# Tuning a nanobody against the Barwin domain of pro-hevein

The surface this nanobody covers is a patchwork of strands, loops and short helices, where aromatic side chains sit alongside polar and acidic ones. It belongs to the Barwin domain of pro-hevein, from the rubber tree Hevea brasiliensis.

The target sequence: GSASNVLATYHLYNSQDHGWDLNAASAYCSTWDANKPYSWRSKYGWTAFCGPVGAHGQSSCGKCLSVTNTGTGAKTTVRIVDQCSNGGLDLDVNVFRQLDTDGKGYERGHITVNYQFVDCGD

The starting nanobody: QLQLVESGGGLVQPGGSLRLSCEASGFTSSINYMGWYRQAPGKQRELVAFINTFGNTGYADSVKGRFTISRDNAKNTVYLQMNSLRPEDTAIYYCAAKVTVDGTKVEYWGKGTPVTVSS

Structure prediction before any mutation:
């Protein structure tokens, strides 16, 4: 599934700084994924998911999204680790800043993205 | 019920300092981060500074080196020390917090505290 023109905010997971530890982040998906290998937990940047296309809750934990910033064209792959309430995505701040190549989204607090569910390759 | 209460705003001359406080009160929940946005008349609300439970911070470029965010873990309170204030820092300063409620990250906002930098 895919969705267009979706709100993306950011959250200070700072996952790399804290060893990609889902329990430390209080991530919703930690109940099921906290003990996944380091290589799995660190393969992609993190996001919370509450978008208009795709299941909410446990069934989307661990799935991957290809995310494109419609304003800059920047693209990256992220893994769903958490739930949000904004109707879109809540990206780790480092992922957000990678997509926000013009810096305007960071100061505003959000960007507009397209996303598509993709195979994580694991 | 979580409530965010800002204090410490006021009128100050250019070059002066103010310290804003934001206290989370009501019931205690998993507060993932707290921080500050500001909004000047006729402008969009913009980031000032954030701090998470680990002490990681983020600052807007316009305030780096002048503003410092800190937290008191025991009181669920964050502070914004604003030094070298300029007229362009004039705004309503809003506290924000991200809290986990029933497994979902939810953002809360305070009512704001006005800051005026003017001679």
């Amino acid at each position: 599934g895919s969705a267009s023109n979706v709100l993306a905010t950011y959250h200070l997971y700072n996952s790399q700084d804290h060893g990609w530890d889902l329990n430390a982040a209080s991530a919703y998906c930690s109940t099921w994924d906290a003990n996944k290998p380091y290589s799995w937990r660190s393969k992609y940047g993190w996001t919370a998911f509450c978008g208009p296309v795709g299941a909410h809750g446990q069934s989307s934990c661990g799935k991957c999204l290809s995310v494109t910033n419609t304003g800059t064209g920047a693209k990256t792959t992220v893994r769903i680790v958490d739930q949000c309430s904004n109707g879109g995505l809540d990206l780790d701040v480092n992922v957000f800043r990678q997509l926000d190549t013009d810096g305007k989204g960071y100061e505003r607090g959000h960007i507009t993205v397209n996303y598509q569910f993709v195979d994580c390759g694991d | 019920q979580l409530q965010l209460v800002e204090s410490g705003g006021g009128l100050v001359q250019p070059g002066g300092s103010l310290r804003l406080s934001c206290e989370a009160s009501g019931f205690t929940s998993s507060i993932n981060y707290m921080g500050w946005y500001r909004q000047a008349p006729g402008k969009q609300r913009e980031l000032v500074a954030f701090i998470n439970t680990f002490g990681n911070t983020g600052y807007a470029d316009s305030v780096k080196g002048r503003f410092t965010i800190s937290r008191d873990n025991a009181k669920n309170t964050v502070y914004l020390q604003m030094n070298s204030l300029r007229p362009e820092d004039t705004a309503i300063y809003y506290c924000a917090a991200k809290v986990t409620v029933d497994g979902t990250k939810v953002e809360y906002w305070g009512k704001g505290t006005p800051v005026t930098v003017s001679s």

All structures and binding outcomes here come from computed models of the complex, not from measurements. Residues are numbered sequentially along each chain, without an antibody numbering scheme.

In the starting model, the nanobody's CDR1 loop rests on target H11. CDR2 covers target Y10, L12, N14, H18 and A24, while CDR3 reaches target H11, D90 and the loop from D82 to S85. Framework residue L47 lies against target Y106 and E107. Each mutant is made from, and compared with, the parent sequence, meaning the best design so far.

1. Binder F54 rests against target H18 and A24, while binder K98 hydrogen-bonds to target H11 and forms a salt bridge with D90. Does F54Y/K98T sacrifice binding strength? Yes, predicted strength falls sharply, and the parent sequence stays. The mutant has no reliable docked position, so its contacts can't be interpreted. One mutation adds a hydroxyl and the other removes a positive charge, but this pair cannot separate their effects.

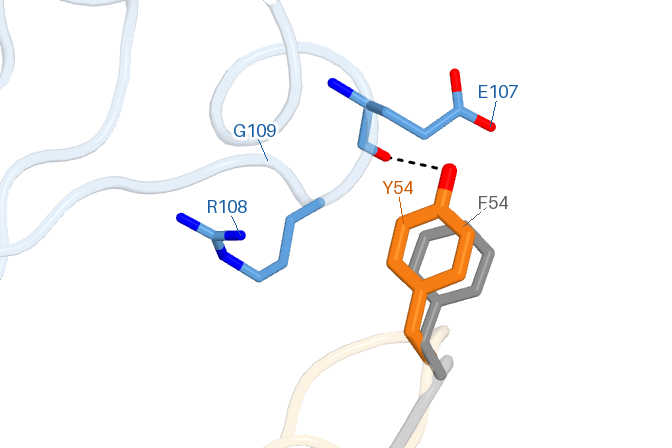
F54Y with the parent overlaid on the mutant's pose, showing the old side chain in gray, the new one in orange, and target E107, R108 and G109 in blue. Each close-up shows one of several predicted models, with close polar atoms joined by dashes; the text follows the consensus of the predictions, so the two can differ.

2. The next mutation changes only binder K98, the partner of target H11 and D90. K98Q: keep or toss, binding-wise? Toss; predicted binding is far worse. Again the model finds no convincing placement. Glutamine can hydrogen-bond but is shorter and neutral, so the site probably needs lysine's charge and reach. Losing K98 could also be enough to explain the previous result.

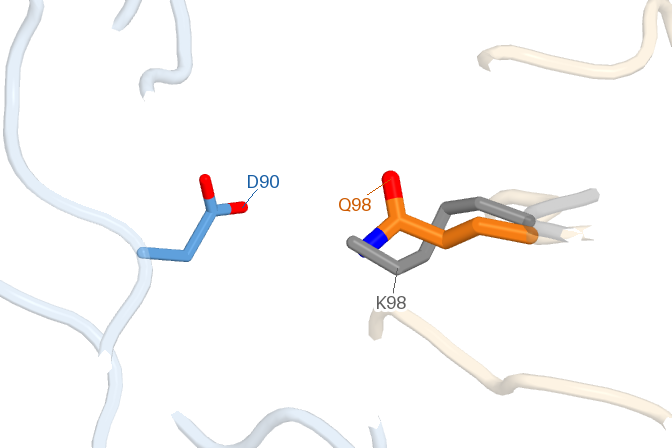
K98Q and target D90, with the parent overlaid on the mutant's pose.

3. Binder F54 lays its ring against the target's helical residues H18 and A24. What's the verdict on F54L? Unfavourable, with weaker predicted binding, so phenylalanine stays. Leucine only grazes target N14. Binder N56 gains a hydrogen bond to that residue, but binder F50 loses target Y10 and binder N52 loses target L12. In this background, the cost may come from that wider loosening of CDR2.

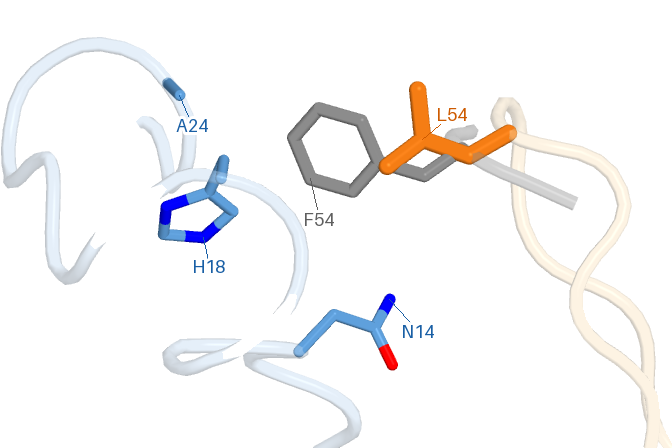
F54L beside target N14, H18 and A24.

4. In CDR1, binder Y33 leans on target H11. How would Y33E change the interaction with the target? It would strengthen it, the model predicts, and the mutant becomes the parent sequence. Glutamate touches target H11 and L12, hydrogen-bonding to the histidine and the leucine's backbone, while binder N32 eases off H11. A smaller polar side chain may suit this spot better than a bulky ring, though the new bonds need not be the cause.

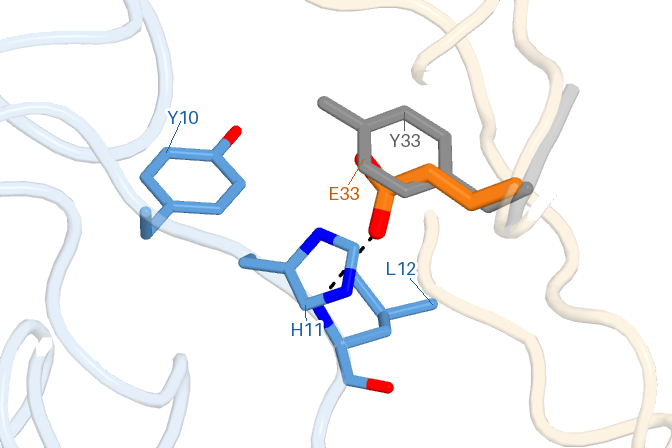
Y33E beside target Y10, H11 and L12.

5. Binder N32 now just brushes target H11, A25 and S26, and the binder's own E107, in CDR3, has no lasting target contact. Judge the N32D/E107Q mutant: does binding drop? No, predicted binding climbs, and both mutations are carried forward. D32 only skims target H11 and S26, and Q107 stays out of contact. The contacts don't explain the gain, and neither mutation can take the credit alone.

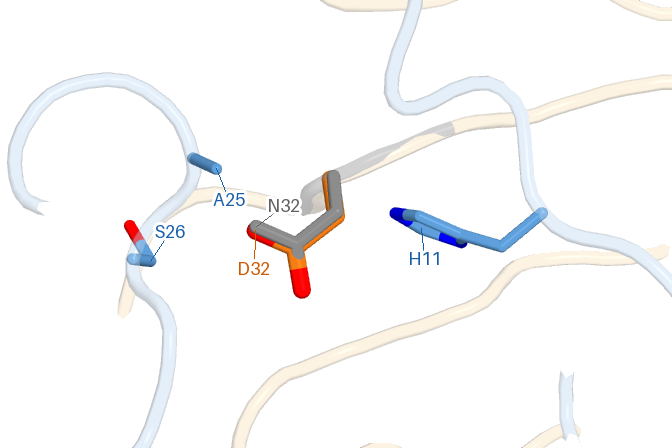
N32D near target H11, A25 and S26.

6. Binder S30 sits in CDR1 without consistently touching the target. Gain, loss or no change from S30G? Essentially no change in predicted binding, so serine stays. Glycine is likewise out of contact. Elsewhere, binder F50 picks up target Y106, while backbone hydrogen bonds from binder Y59 to target Y106 and from binder K105 to target S85 drop out. The serine side chain seems to contribute little.

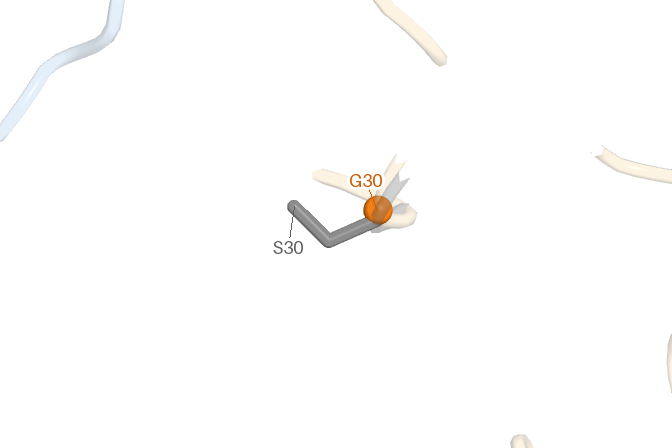
S30G, with no target residue close enough to draw.

7. Binder V99 follows K98 in CDR3 but makes no stable target contact itself. Does V99A sacrifice binding strength? No, predicted strength improves, and V99A joins the parent sequence. Alanine doesn't engage the target either, although binder D32 now settles against target H11. The benefit is presumably indirect, perhaps because a smaller side chain lets the neighbouring loops sit differently.

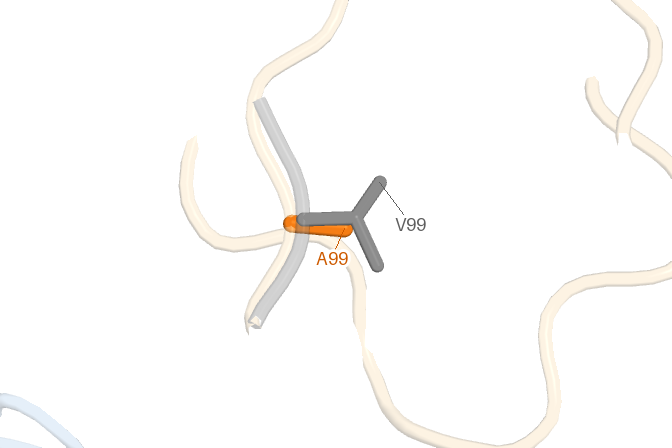
V99A, with no target residue near enough to show.

8. Binder K105, in CDR3, lies against target H11, forms a salt bridge with D82 and hydrogen-bonds to the S26 backbone. Its own backbone pairs with target Q83 and S85. K105S: keep or toss? Toss; modelled binding worsens greatly. Serine preserves the backbone pairing but loses the side-chain contacts, and binder K98 loses its hydrogen bond to target H11. Backbone pairing apparently cannot make up for a long, positive side chain reaching target D82.

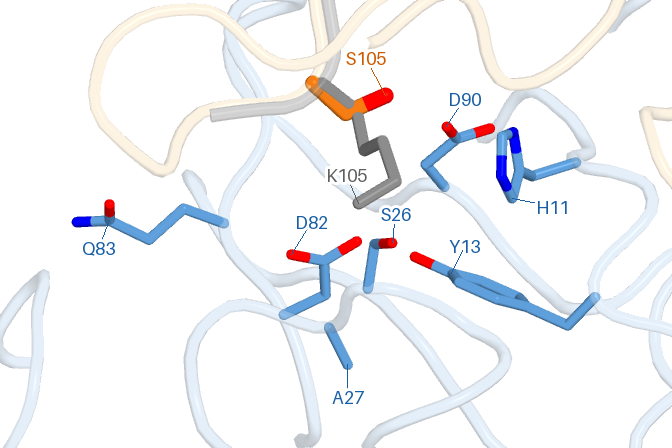
K105S among target H11, S26, D82, Q83 and their neighbours.

9. Binder Y59, in CDR2, lightly touches target Y106, while binder T104 hydrogen-bonds to target Q83 and lies along Q83, C84 and S85. What's the verdict on Y59V/T104S? Neutral. Predicted binding is about the same, and neither mutation is kept. V59 makes a backbone hydrogen bond to target Y106, and S104 holds Q83 but lets go of C84 and S85. Other contacts come and go, including a new salt bridge from binder D61 to target R97, so gains may offset losses.

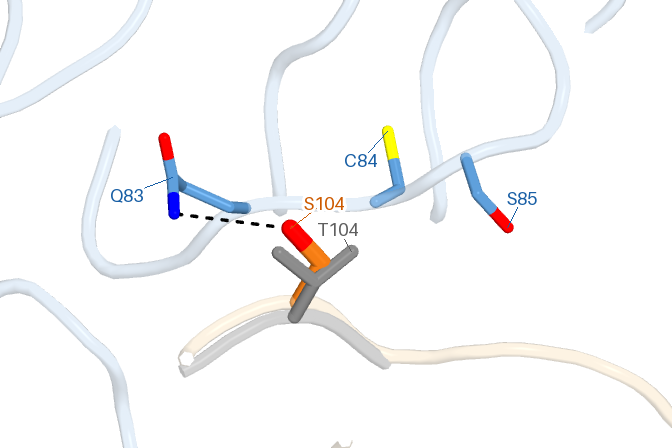
T104S beside target Q83, C84 and S85.

10. Binder E33 touches and hydrogen-bonds to target H11 and L12. How would E33T change the interaction? By prediction it likely wouldn't, and glutamate stays. Threonine hardly reaches either residue, and binder K98 loses its hydrogen bond to H11, while binder A60 gains contact with target E107. This suggests that the earlier gain at position 33 owes more to replacing tyrosine than to glutamate's charge or hydrogen bonds.

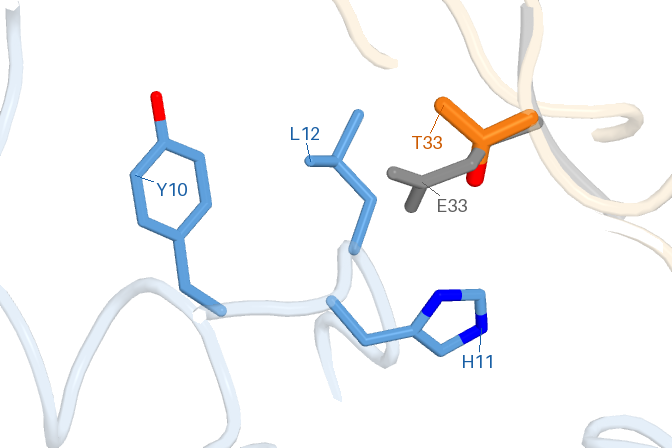
E33T near target Y10, H11 and L12.

11. Binder F54 contacts target H18 and A24, and binder K105 pairs with target D82. Judge the F54H/K105Q mutant: does binding drop? Yes, predicted binding drops steeply, and the pair is discarded. No trustworthy pose emerges. Losing the lysine's charge is a plausible cause, given K105S, but the more polar histidine at position 54 may contribute too.

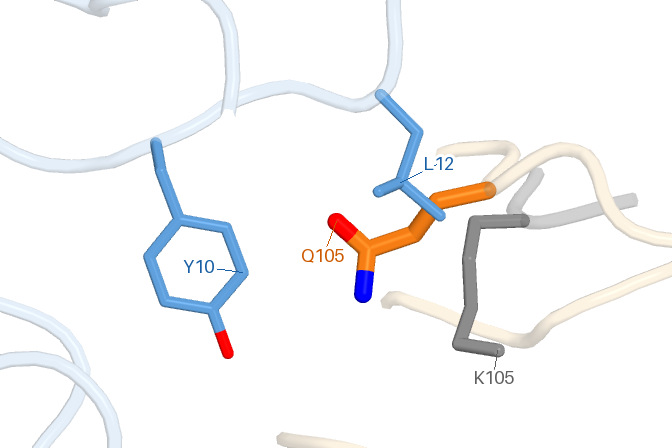
K105Q with target Y10 and L12, the parent overlaid on the mutant's pose.

12. Binder G103 grazes target Y28, D82 and Q83, close to where binder K105 engages target H11, S26 and D82. Gain, loss or no change from G103L/K105S? A large predicted loss, so the parent sequence stands. Leucine settles against target Y28, but serine again keeps only backbone bonds, and binder D32, E33 and K98 all lose interactions with target H11. The added hydrophobic contact evidently cannot replace the lysine, and G103L alone remains untested.

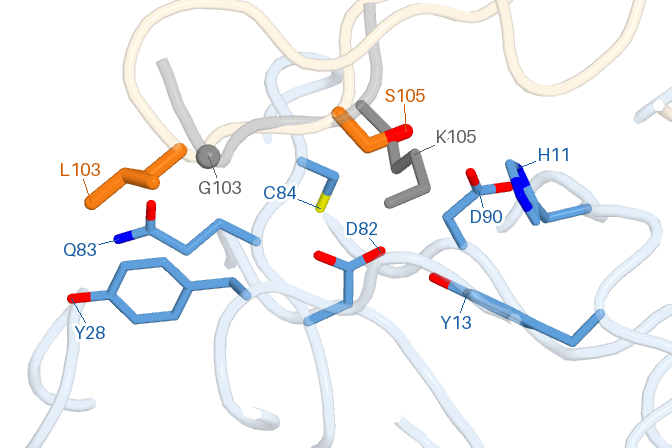
G103L/K105S among target H11, Y28, D82, Q83 and their neighbours.

13. Binder Y59 makes only glancing contact with target Y106. Does Y59L sacrifice binding strength? No, predicted strength is roughly preserved, though the mutation isn't adopted. Like valine, leucine hydrogen-bonds to target Y106 through its backbone, amid some reshuffled packing elsewhere. Such a bond needs no particular side chain, which may explain the tolerance here.

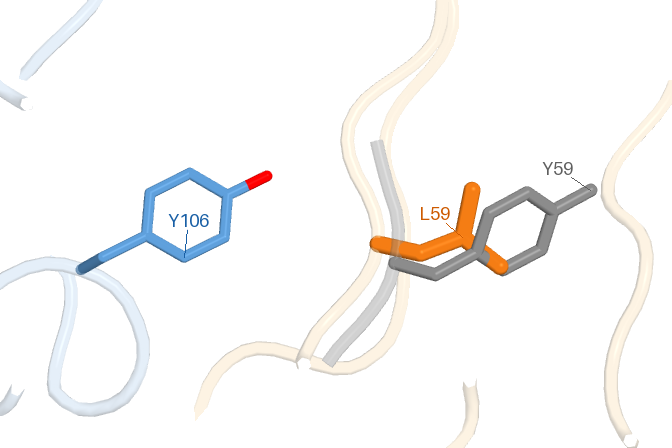
Y59L beside target Y106.

14. Binder F54 still rests on target H18 and A24, now in a parent sequence with altered CDR1 and CDR3 loops. F54L in this setting: keep or toss? Either. Predicted binding is about the same, and phenylalanine stays. This time leucine touches target H18, as does binder N56, and binder N52 keeps target L12 while losing its hydrogen bond to N14. The cost of removing the ring appears to depend on the surrounding sequence.

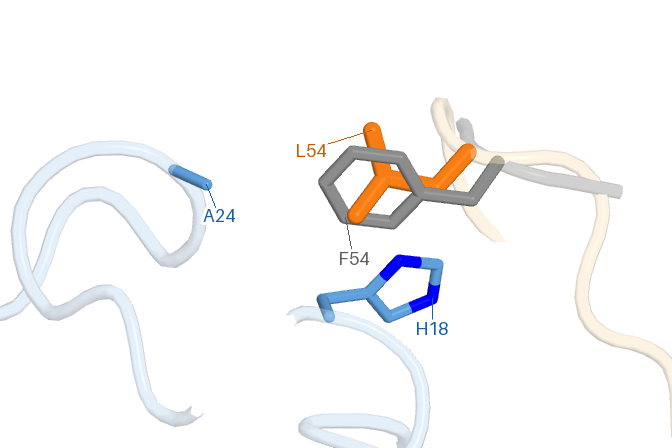
F54L beside target H18 and A24.

The best design overall is N32D/Y33E/V99A/E107Q, which has a confidently modelled interface and far better predicted binding than the start.

Its sequence: QLQLVESGGGLVQPGGSLRLSCEASGFTSSIDEMGWYRQAPGKQRELVAFINTFGNTGYADSVKGRFTISRDNAKNTVYLQMNSLRPEDTAIYYCAAKATVDGTKVQYWGKGTPVTVSS

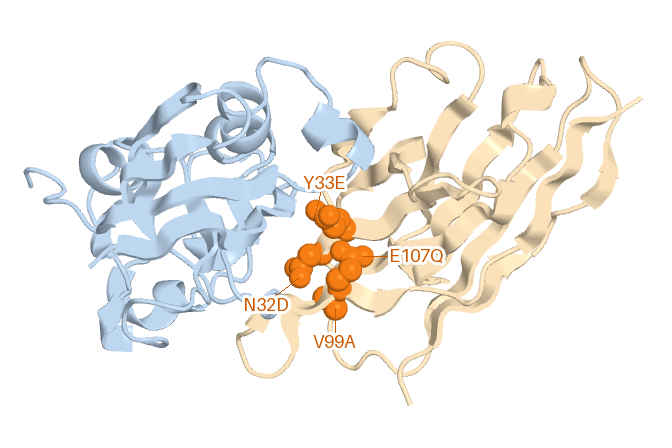
The whole final complex, with the target in pale blue, the binder in pale orange and the side chains that differ from the start as orange spheres.

What does this target want from a binder? Above all, the predictions favour long, positive side chains facing its aspartates: binder K98 for target D90 and binder K105 for target D82, both also touching target H11. Every mutant lacking either lysine fares far worse. Around them, the modelled interface rests on CDR3 backbone pairing with target Q83 and S85, hydrophobic packing by binder L47 and F50, and hydrogen bonds from binder N52 and N56, although no mutant tests those four side chains.

The predictions also favour a smaller polar residue at binder position 33, where glutamate and threonine do similarly, along with alanine at 99 and D32/Q107 as a pair. Phenylalanine is the safer choice at 54, while positions 30, 59 and 104 tolerate the substitutions tried. The models argue against a bulky tyrosine at 33 and, most strongly, against trading either lysine for a shorter, neutral residue.